# Designing an antibody against an Hpt domain-containing protein

The target is an Hpt domain-containing protein from a Gemmatimonadota bacterium.

Target: MNETVVIDMKAIERLHEWGGKRLVAQMIDLFLQQAPQRVDGLRQGLANGDVETVERSAHSLKSTAGNLGATELSDLAGKAESAASQRDLATVRSLLAGIEAEYARARDALAVMEGAAP

Starting antibody Fv, the first template (each chain numbered sequentially): VH: EVQLVESGAEVKKPGASVKVSCKASGYTFTSQLIHWVRQAPGQRLEWMGWINPKSGITKYSQKFQDRVTITRDTSASTAYMELSSLRSEDTAIYYCARDRPLDEDDLNFKSYLTLAYWGQGTLVTVSS VL: QSALTQPASVSGSPGQSITISCTGTSSDIRGGGYVSWFQQHPGKAPKLMLYDFTKRASGVSSRFSGSKSGNTASLTISGLQAEDEADYYCSSRGSNLTVVFGGGTKLTVL

Backbone model:
Amino acid sequence: MNETVVIDMKAIERLHEWGGKRLVAQMIDLFLQQAPQRVDGLRQGLANGDVETVERSAHSLKSTAGNLGATELSDLAGKAESAASQRDLATVRSLLAGIEAEYARARDALAVMEGAAP
Amino acid sequence: EVQLVESGAEVKKPGASVKVSCKASGYTFTSQLIHWVRQAPGQRLEWMGWINPKSGITKYSQKFQDRVTITRDTSASTAYMELSSLRSEDTAIYYCARDRPLDEDDLNFKSYLTLAYWGQGTLVTVSS
Amino acid sequence: QSALTQPASVSGSPGQSITISCTGTSSDIRGGGYVSWFQQHPGKAPKLMLYDFTKRASGVSSRFSGSKSGNTASLTISGLQAEDEADYYCSSRGSNLTVVFGGGTKLTVL
Repeated sequence: MNETVVIDMKAIERLHEWGGKRLVAQMIDLFLQQAPQRVDGLRQGLANGDVETVERSAHSLKSTAGNLGATELSDLAGKAESAASQRDLATVRSLLAGIEAEYARARDALAVMEGAAP
Repeated sequence: EVQLVESGAEVKKPGASVKVSCKASGYTFTSQLIHWVRQAPGQRLEWMGWINPKSGITKYSQKFQDRVTITRDTSASTAYMELSSLRSEDTAIYYCARDRPLDEDDLNFKSYLTLAYWGQGTLVTVSS
Repeated sequence: QSALTQPASVSGSPGQSITISCTGTSSDIRGGGYVSWFQQHPGKAPKLMLYDFTKRASGVSSRFSGSKSGNTASLTISGLQAEDEADYYCSSRGSNLTVVFGGGTKLTVL
């Protein structure tokens, strides 16, 4: 029964088992630092027709979100990556609003978790 | 001991802005969220938003999101709340507050956003 | 906009028990919200009494207890004492990670 509905806590628990609270904090920091750049990469790549930047940004966002249990964000990013690999930027464009919404939800949850450290 | 010390009382005219500071001591400033909460005379408490001092990420109440800006200076262990376009109904005591940290072995997410430690409050008076 | 409803006032005599209710929507309480309770004496900042519906903050007397039923959270103060006279606020942290306060309840100890 998790209350941070956008974060699968089994991923956080696994990180905690591997490297304690320090590893969890480091992984959260990495996401909070880098994910905005990946979302910006999706926007800029779509605006410029740059399929390769869209694909790389989506791939990075999928992986970093997945490692922290941001499952819906990771799933949407995976769909964008797949569409970009087929050069289908129209589909990526249709996913962008959902990706931005799920990123904002994951960002807020992870920021709150980081700000509750003992 | 944990302390949150806020800046002194302010008197402002309608249309101005105010920036209240909250200096933290007795703990690692970047480890805990800081909230801002206000209370007009005789009124309920109103939550305005939080900031994660490490990342600078903020979340605002829908009521205040167009007028409030919460910031921090990590080198000064200080959080700030700026409220713009002041009206007479913004006359209130403005509090900063810090969350209760989780217990060492507890990943209990039901204990987030608990506002365990409070500053002394800053009276902001907006007189027409 | 979500609102938490508290009675405006409650009263009791020394030694009695009283209960203050805090009613919200399913999203405030039953379906993903988490309730804290605060005590506020005149001229003072609020003090956290309970969090997660029932858990006492450090140093809070066991006379203060909490419960939840449906969309209502409750604060019970047993063995009332004169110093319990204060305003009491509930708050809910919803799934969107924002906070809302109830309107407050003035407790009078007669």

All structures and binding effects here come from computation rather than measurement.

## Design 1

What do heavy Asn52Trp and light Tyr34Thr do? Asn52 hydrogen-bonds to target Glu114 and the Ala111 backbone, and Tyr34 to target Glu3.

Result: The design is predicted to bind far more weakly, with no reliable pose. Tryptophan may be too bulky for asparagine's polar niche, and threonine too short to reach Glu3.

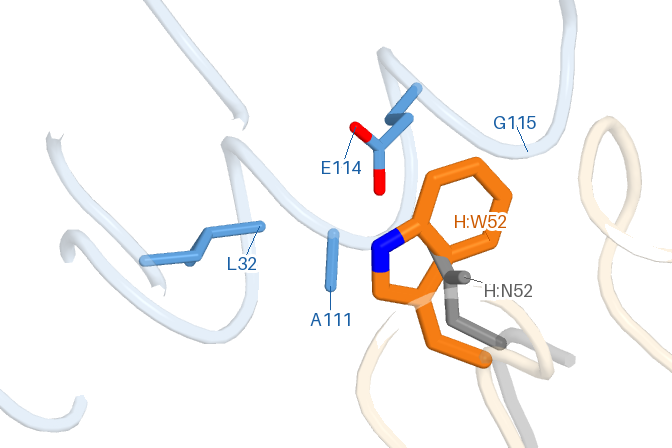
Heavy Asn52Trp overlaid on the template's pose near target Ala111 and Glu114, with the old side chain gray, the new orange and target residues blue. Each close-up shows one of several predicted models, with close polar atoms joined by dashes; some don't hold up in repeat predictions, and the text doesn't count them.

## Design 2

How do heavy Gln32Phe and Trp50Tyr fare? Gln32 hydrogen-bonds to the target's Ala117 backbone, while Trp50 lies against target Asp108, Ala111 and Val112.

Result: The pair is expected to reduce affinity sharply. No dependable complex emerges; tyrosine's smaller ring may cover this helix less well.

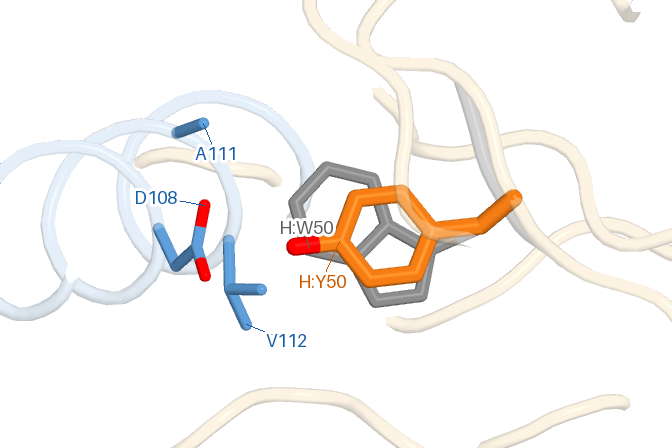
Heavy Trp50Tyr overlaid on the template's pose near target Asp108, Ala111 and Val112.

## Design 3

What follows from heavy Leu33Pro with light Tyr34Asn? Leu33 touches target Val112 and shares a backbone hydrogen bond with target Gly115. Tyr34 bonds to target Glu3.

Result: This is a much poorer predicted binder, and its placement is uncertain. Proline has no backbone NH and restricts the loop, which could disturb the Gly115 pairing.

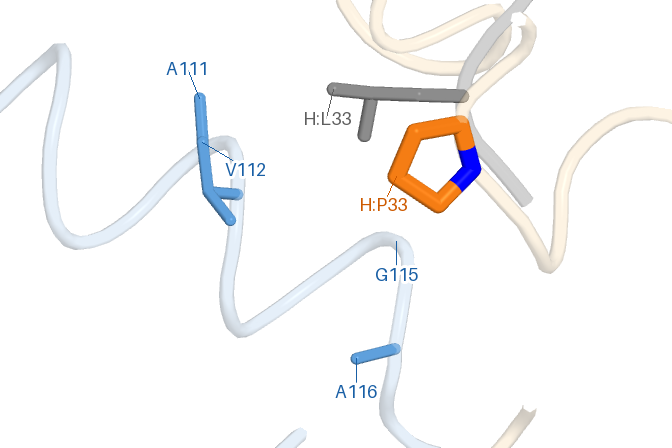
Heavy Leu33Pro beside target Val112 and Gly115.

## Design 4

What happens with heavy Ser31Lys, Gln32Phe, Asn52Arg and Leu102Tyr? Ser31 grazes target residues 114–117. The other three hydrogen-bond to target Ala117, Ala111 and Glu114, and Ala116, respectively.

Result: Far weaker binding is predicted, without a trustworthy pose. Four larger side chains may crowd the target's C-terminal end.

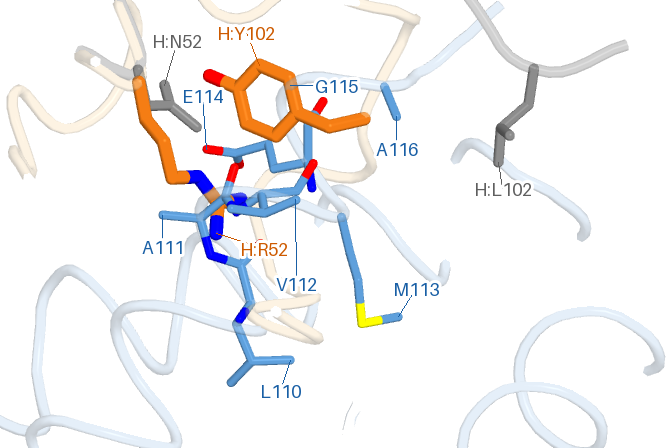
Heavy Asn52Arg and Leu102Tyr overlaid on the template's pose near target Ala111, Glu114 and Ala116.

## Design 5

What is the effect of heavy Leu102Lys, Leu107Ser, Lys110Asn and Tyr112Glu? Leu102 meets target Ala116, Leu107 target Glu13 and His16, and Tyr112 target Val112, Met113 and Ala116. Lys110 has no lasting contact.

Result: Predicted affinity is about unchanged, and the template stays. Lys102 touches Ala116 without the backbone bond, Ser107 and Glu112 lose contact, and Asn110 brushes target Met9. New contacts may compensate: heavy Lys54 forms a salt bridge with target Glu114, and heavy Phe109 reaches target His16 and Lys21.

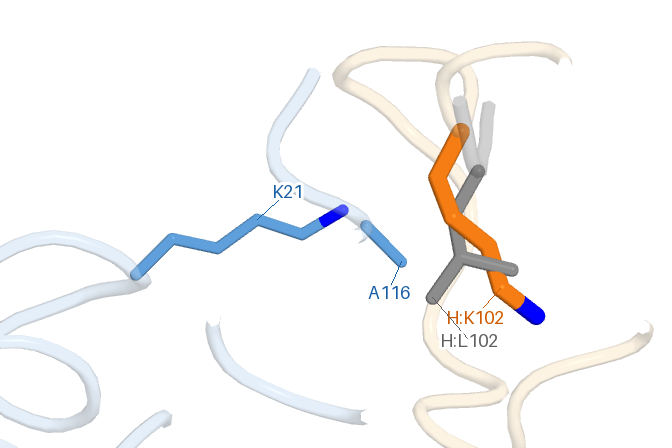
Heavy Leu102Lys with target Lys21 and Ala116.

## Design 6

What comes of heavy Pro101Met and light Leu97Trp? Pro101 skims target residues 116–118, and Leu97 rests on target Asp108, Ala109 and Val112.

Result: Expected affinity falls steeply, and no convincing pose appears. Tryptophan may not fit against the helix, or losing proline may loosen heavy CDR3.

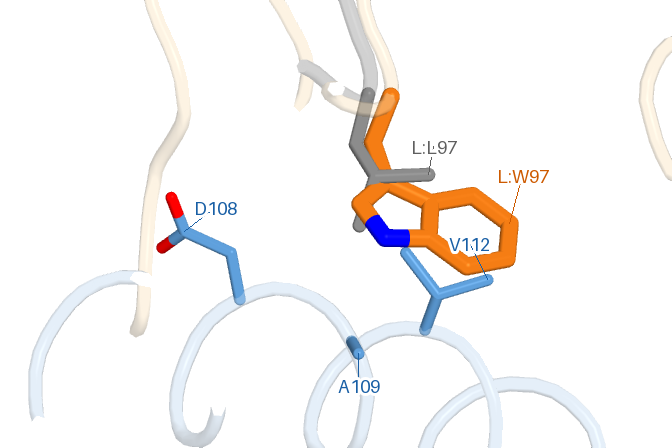
Light Leu97Trp beside target Asp108, Ala109 and Val112.

## Design 7

How do heavy Asp103Glu and Leu113Gln affect binding? Asp103's backbone hydrogen-bonds to target Lys21, and Leu113 touches target Val112.

Result: The design is predicted to bind much more weakly, its position unresolved. Polar glutamine may suit Val112 poorly, though the longer acid could also matter.

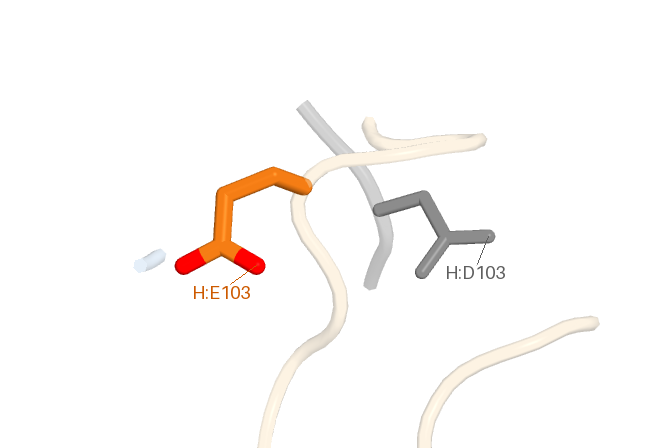
Heavy Asp103Glu, with no target residue near enough to draw.

## Design 8

What about heavy Ile57Asn with light Leu97Ala? Ile57 sits against target Leu32, Arg107 and Ala111, and Leu97 against target Asp108, Ala109 and Val112.

Result: A far poorer predicted binder emerges, lacking a reliable pose. Both replacements remove nonpolar surface, probably weakening the packing.

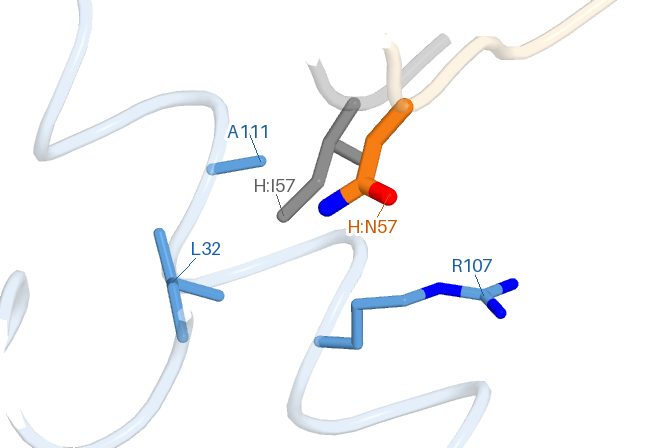
Heavy Ile57Asn beside target Leu32, Arg107 and Ala111.

## Design 9

What do heavy Asp105Ile and light Leu97Gln change? Asp105 only grazes target Lys21, while Leu97 covers target Asp108, Ala109 and Val112.

Result: The design is predicted to bind more tightly and becomes the template. Ile105 nestles against target Val24 and Met113, and Gln97 keeps leucine's partners. The added hydrophobic contact plausibly helps, though neither replacement is tested alone.

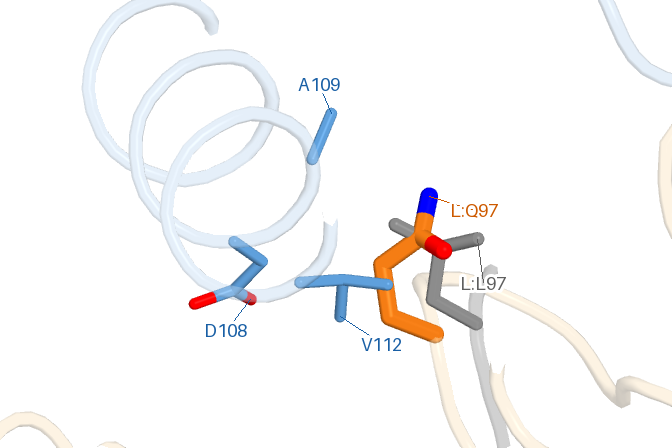
Light Leu97Gln beside target Asp108, Ala109 and Val112.

## Design 10

How do heavy Gln32Ile, Ser55Arg and Phe109Ser fare with light Gly31Asn? In this template, Gln32 and Ser55 make no lasting contact. Phe109 touches target Met9 and Met113, and Gly31 skims the target's N-terminus.

Result: The set is expected to enhance affinity and is carried forward. Arg55 forms salt bridges with target Asp29 and Glu114 and lies against target Leu32. Ile32 and Ser109 hold no contact, and Asn31 brushes target Glu3. The new charge pairing may outweigh lost packing at heavy positions 54, 57 and 109.

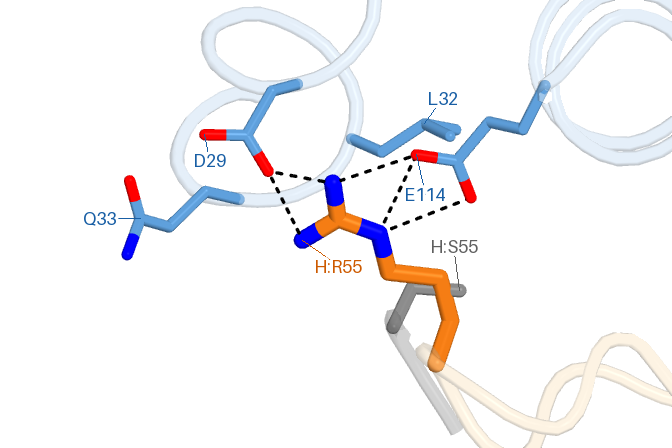
Heavy Ser55Arg beside target Asp29, Leu32 and Glu114.

## Design 11

What happens with heavy Asn52Glu and Leu113Val? Asn52 bonds to target Ala111 and Glu114, and Leu113 touches target Val112.

Result: Predicted binding is far weaker. Val113 keeps its contact, but Glu52 loses both hydrogen bonds and brings negative charge close to Glu114. Heavy Ile57 also leaves Ala111. Repulsion and the lost bonds are likely causes.

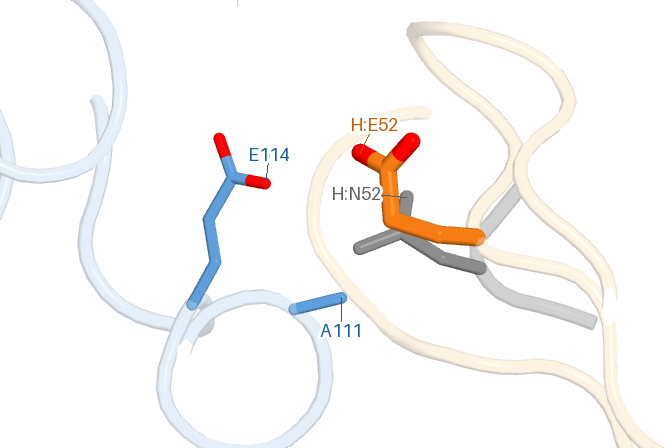
Heavy Asn52Glu beside target Ala111 and Glu114.

## Design 12

What follows from heavy Leu33Phe and Arg55Phe with light Gln97Ile? Leu33 touches target Val112, Arg55 pairs with target Asp29 and Glu114, and Gln97 meets target Asp108, Ala109 and Val112.

Result: These replacements are expected to reduce affinity greatly, leaving no credible pose. Phe55 cannot form salt bridges, and Phe33 may crowd Val112.

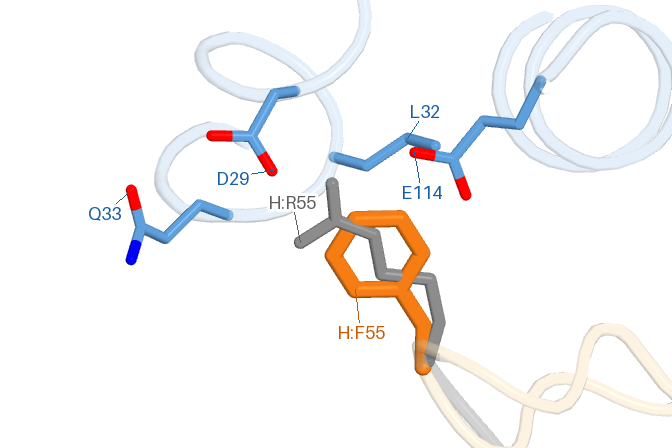
Heavy Arg55Phe overlaid on the template's pose near target Asp29, Leu32 and Glu114.

## Design 13

What comes of heavy Ser31Arg and Glu104Asp with light Asn31Ile? All three old residues make only glancing contact, with target residues 114–116, Lys21 and Glu3, respectively.

Result: This better predicted binder becomes the template. Arg31 lies against target Ala117 and shares a backbone hydrogen bond with it. Asp104 hydrogen-bonds to target His16 and touches Lys21, while light Ile31 holds no contact. The firmer heavy-chain contacts probably account for the gain.

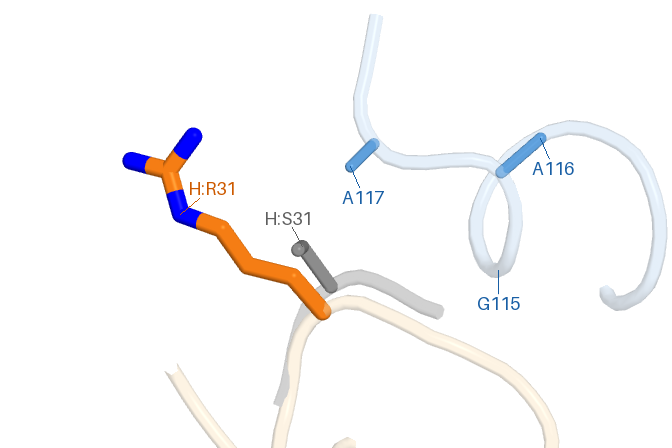
Heavy Ser31Arg beside target Gly115, Ala116 and Ala117.

## Design 14

What is the effect of heavy Ile32Val, Arg55Thr, Ile105Thr and Tyr112Leu? Ile32 grazes target Gly115 and Ala117, and Arg55 bridges target Asp29 and Glu114. Ile105 touches target His16, Val24 and Pro118, and Tyr112 target Val112, Met113 and Ala116.

Result: The design is predicted to bind far more weakly, with no settled pose. The threonines probably sacrifice both salt bridges and hydrophobic packing.

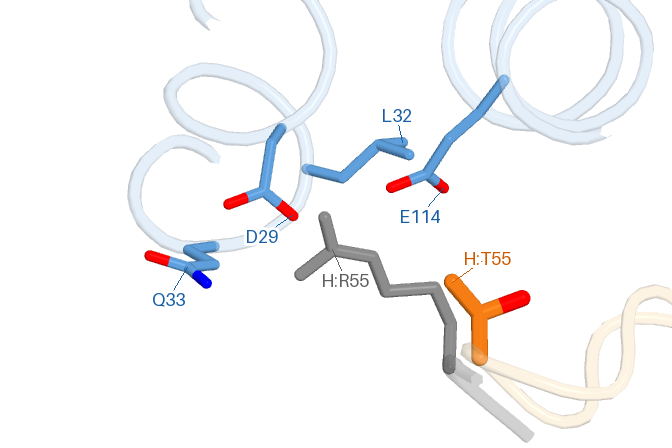
Heavy Arg55Thr beside target Asp29, Leu32 and Glu114.

## What this target wants

Design 13, which retains the replacements of designs 9 and 10, is the best overall and a far better predicted binder than the start.

Final sequence: VH: EVQLVESGAEVKKPGASVKVSCKASGYTFTRILIHWVRQAPGQRLEWMGWINPKRGITKYSQKFQDRVTITRDTSASTAYMELSSLRSEDTAIYYCARDRPLDDIDLNSKSYLTLAYWGQGTLVTVSS VL: QSALTQPASVSGSPGQSITISCTGTSSDIRIGGYVSWFQQHPGKAPKLMLYDFTKRASGVSSRFSGSKSGNTASLTISGLQAEDEADYYCSSRGSNQTVVFGGGTKLTVL

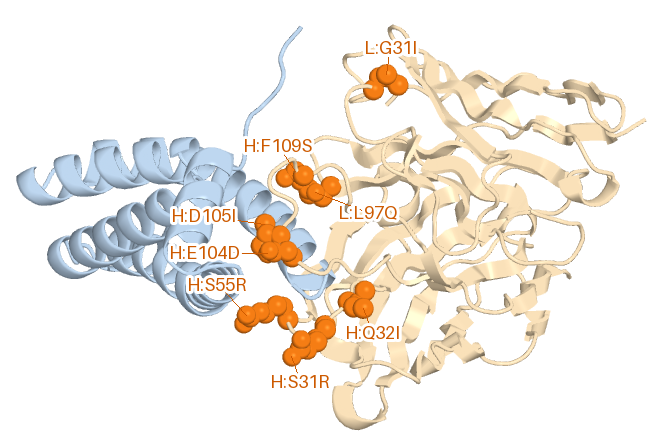
The final complex, with the target pale blue, the binder pale orange and side chains differing from the start as orange spheres.

The predictions favor covering the target helix around Ala111 and Val112 with nonpolar heavy Leu33, Trp50, Ile57 and Leu113, alongside light Gln97. They favor positive heavy Lys54, Arg55 and Lys59 facing target Asp29, Glu114 and Asp108, and small, neutral heavy Asn52 for hydrogen bonding. Heavy Arg31, Leu33 and Leu102 pair with the backbone of target residues 115–117, while heavy Asp104 and Ile105 supply a hydrogen bond and hydrophobic packing near target His16 and Val24.

Heavy positions 107, 109 and 112 appear more forgiving. The predictions argue against bulk or negative charge at heavy 52, proline or an aromatic ring at heavy 33, and stripping away nonpolar contacts along the helix. Because replacements always come in groups, these single-position preferences remain inferences.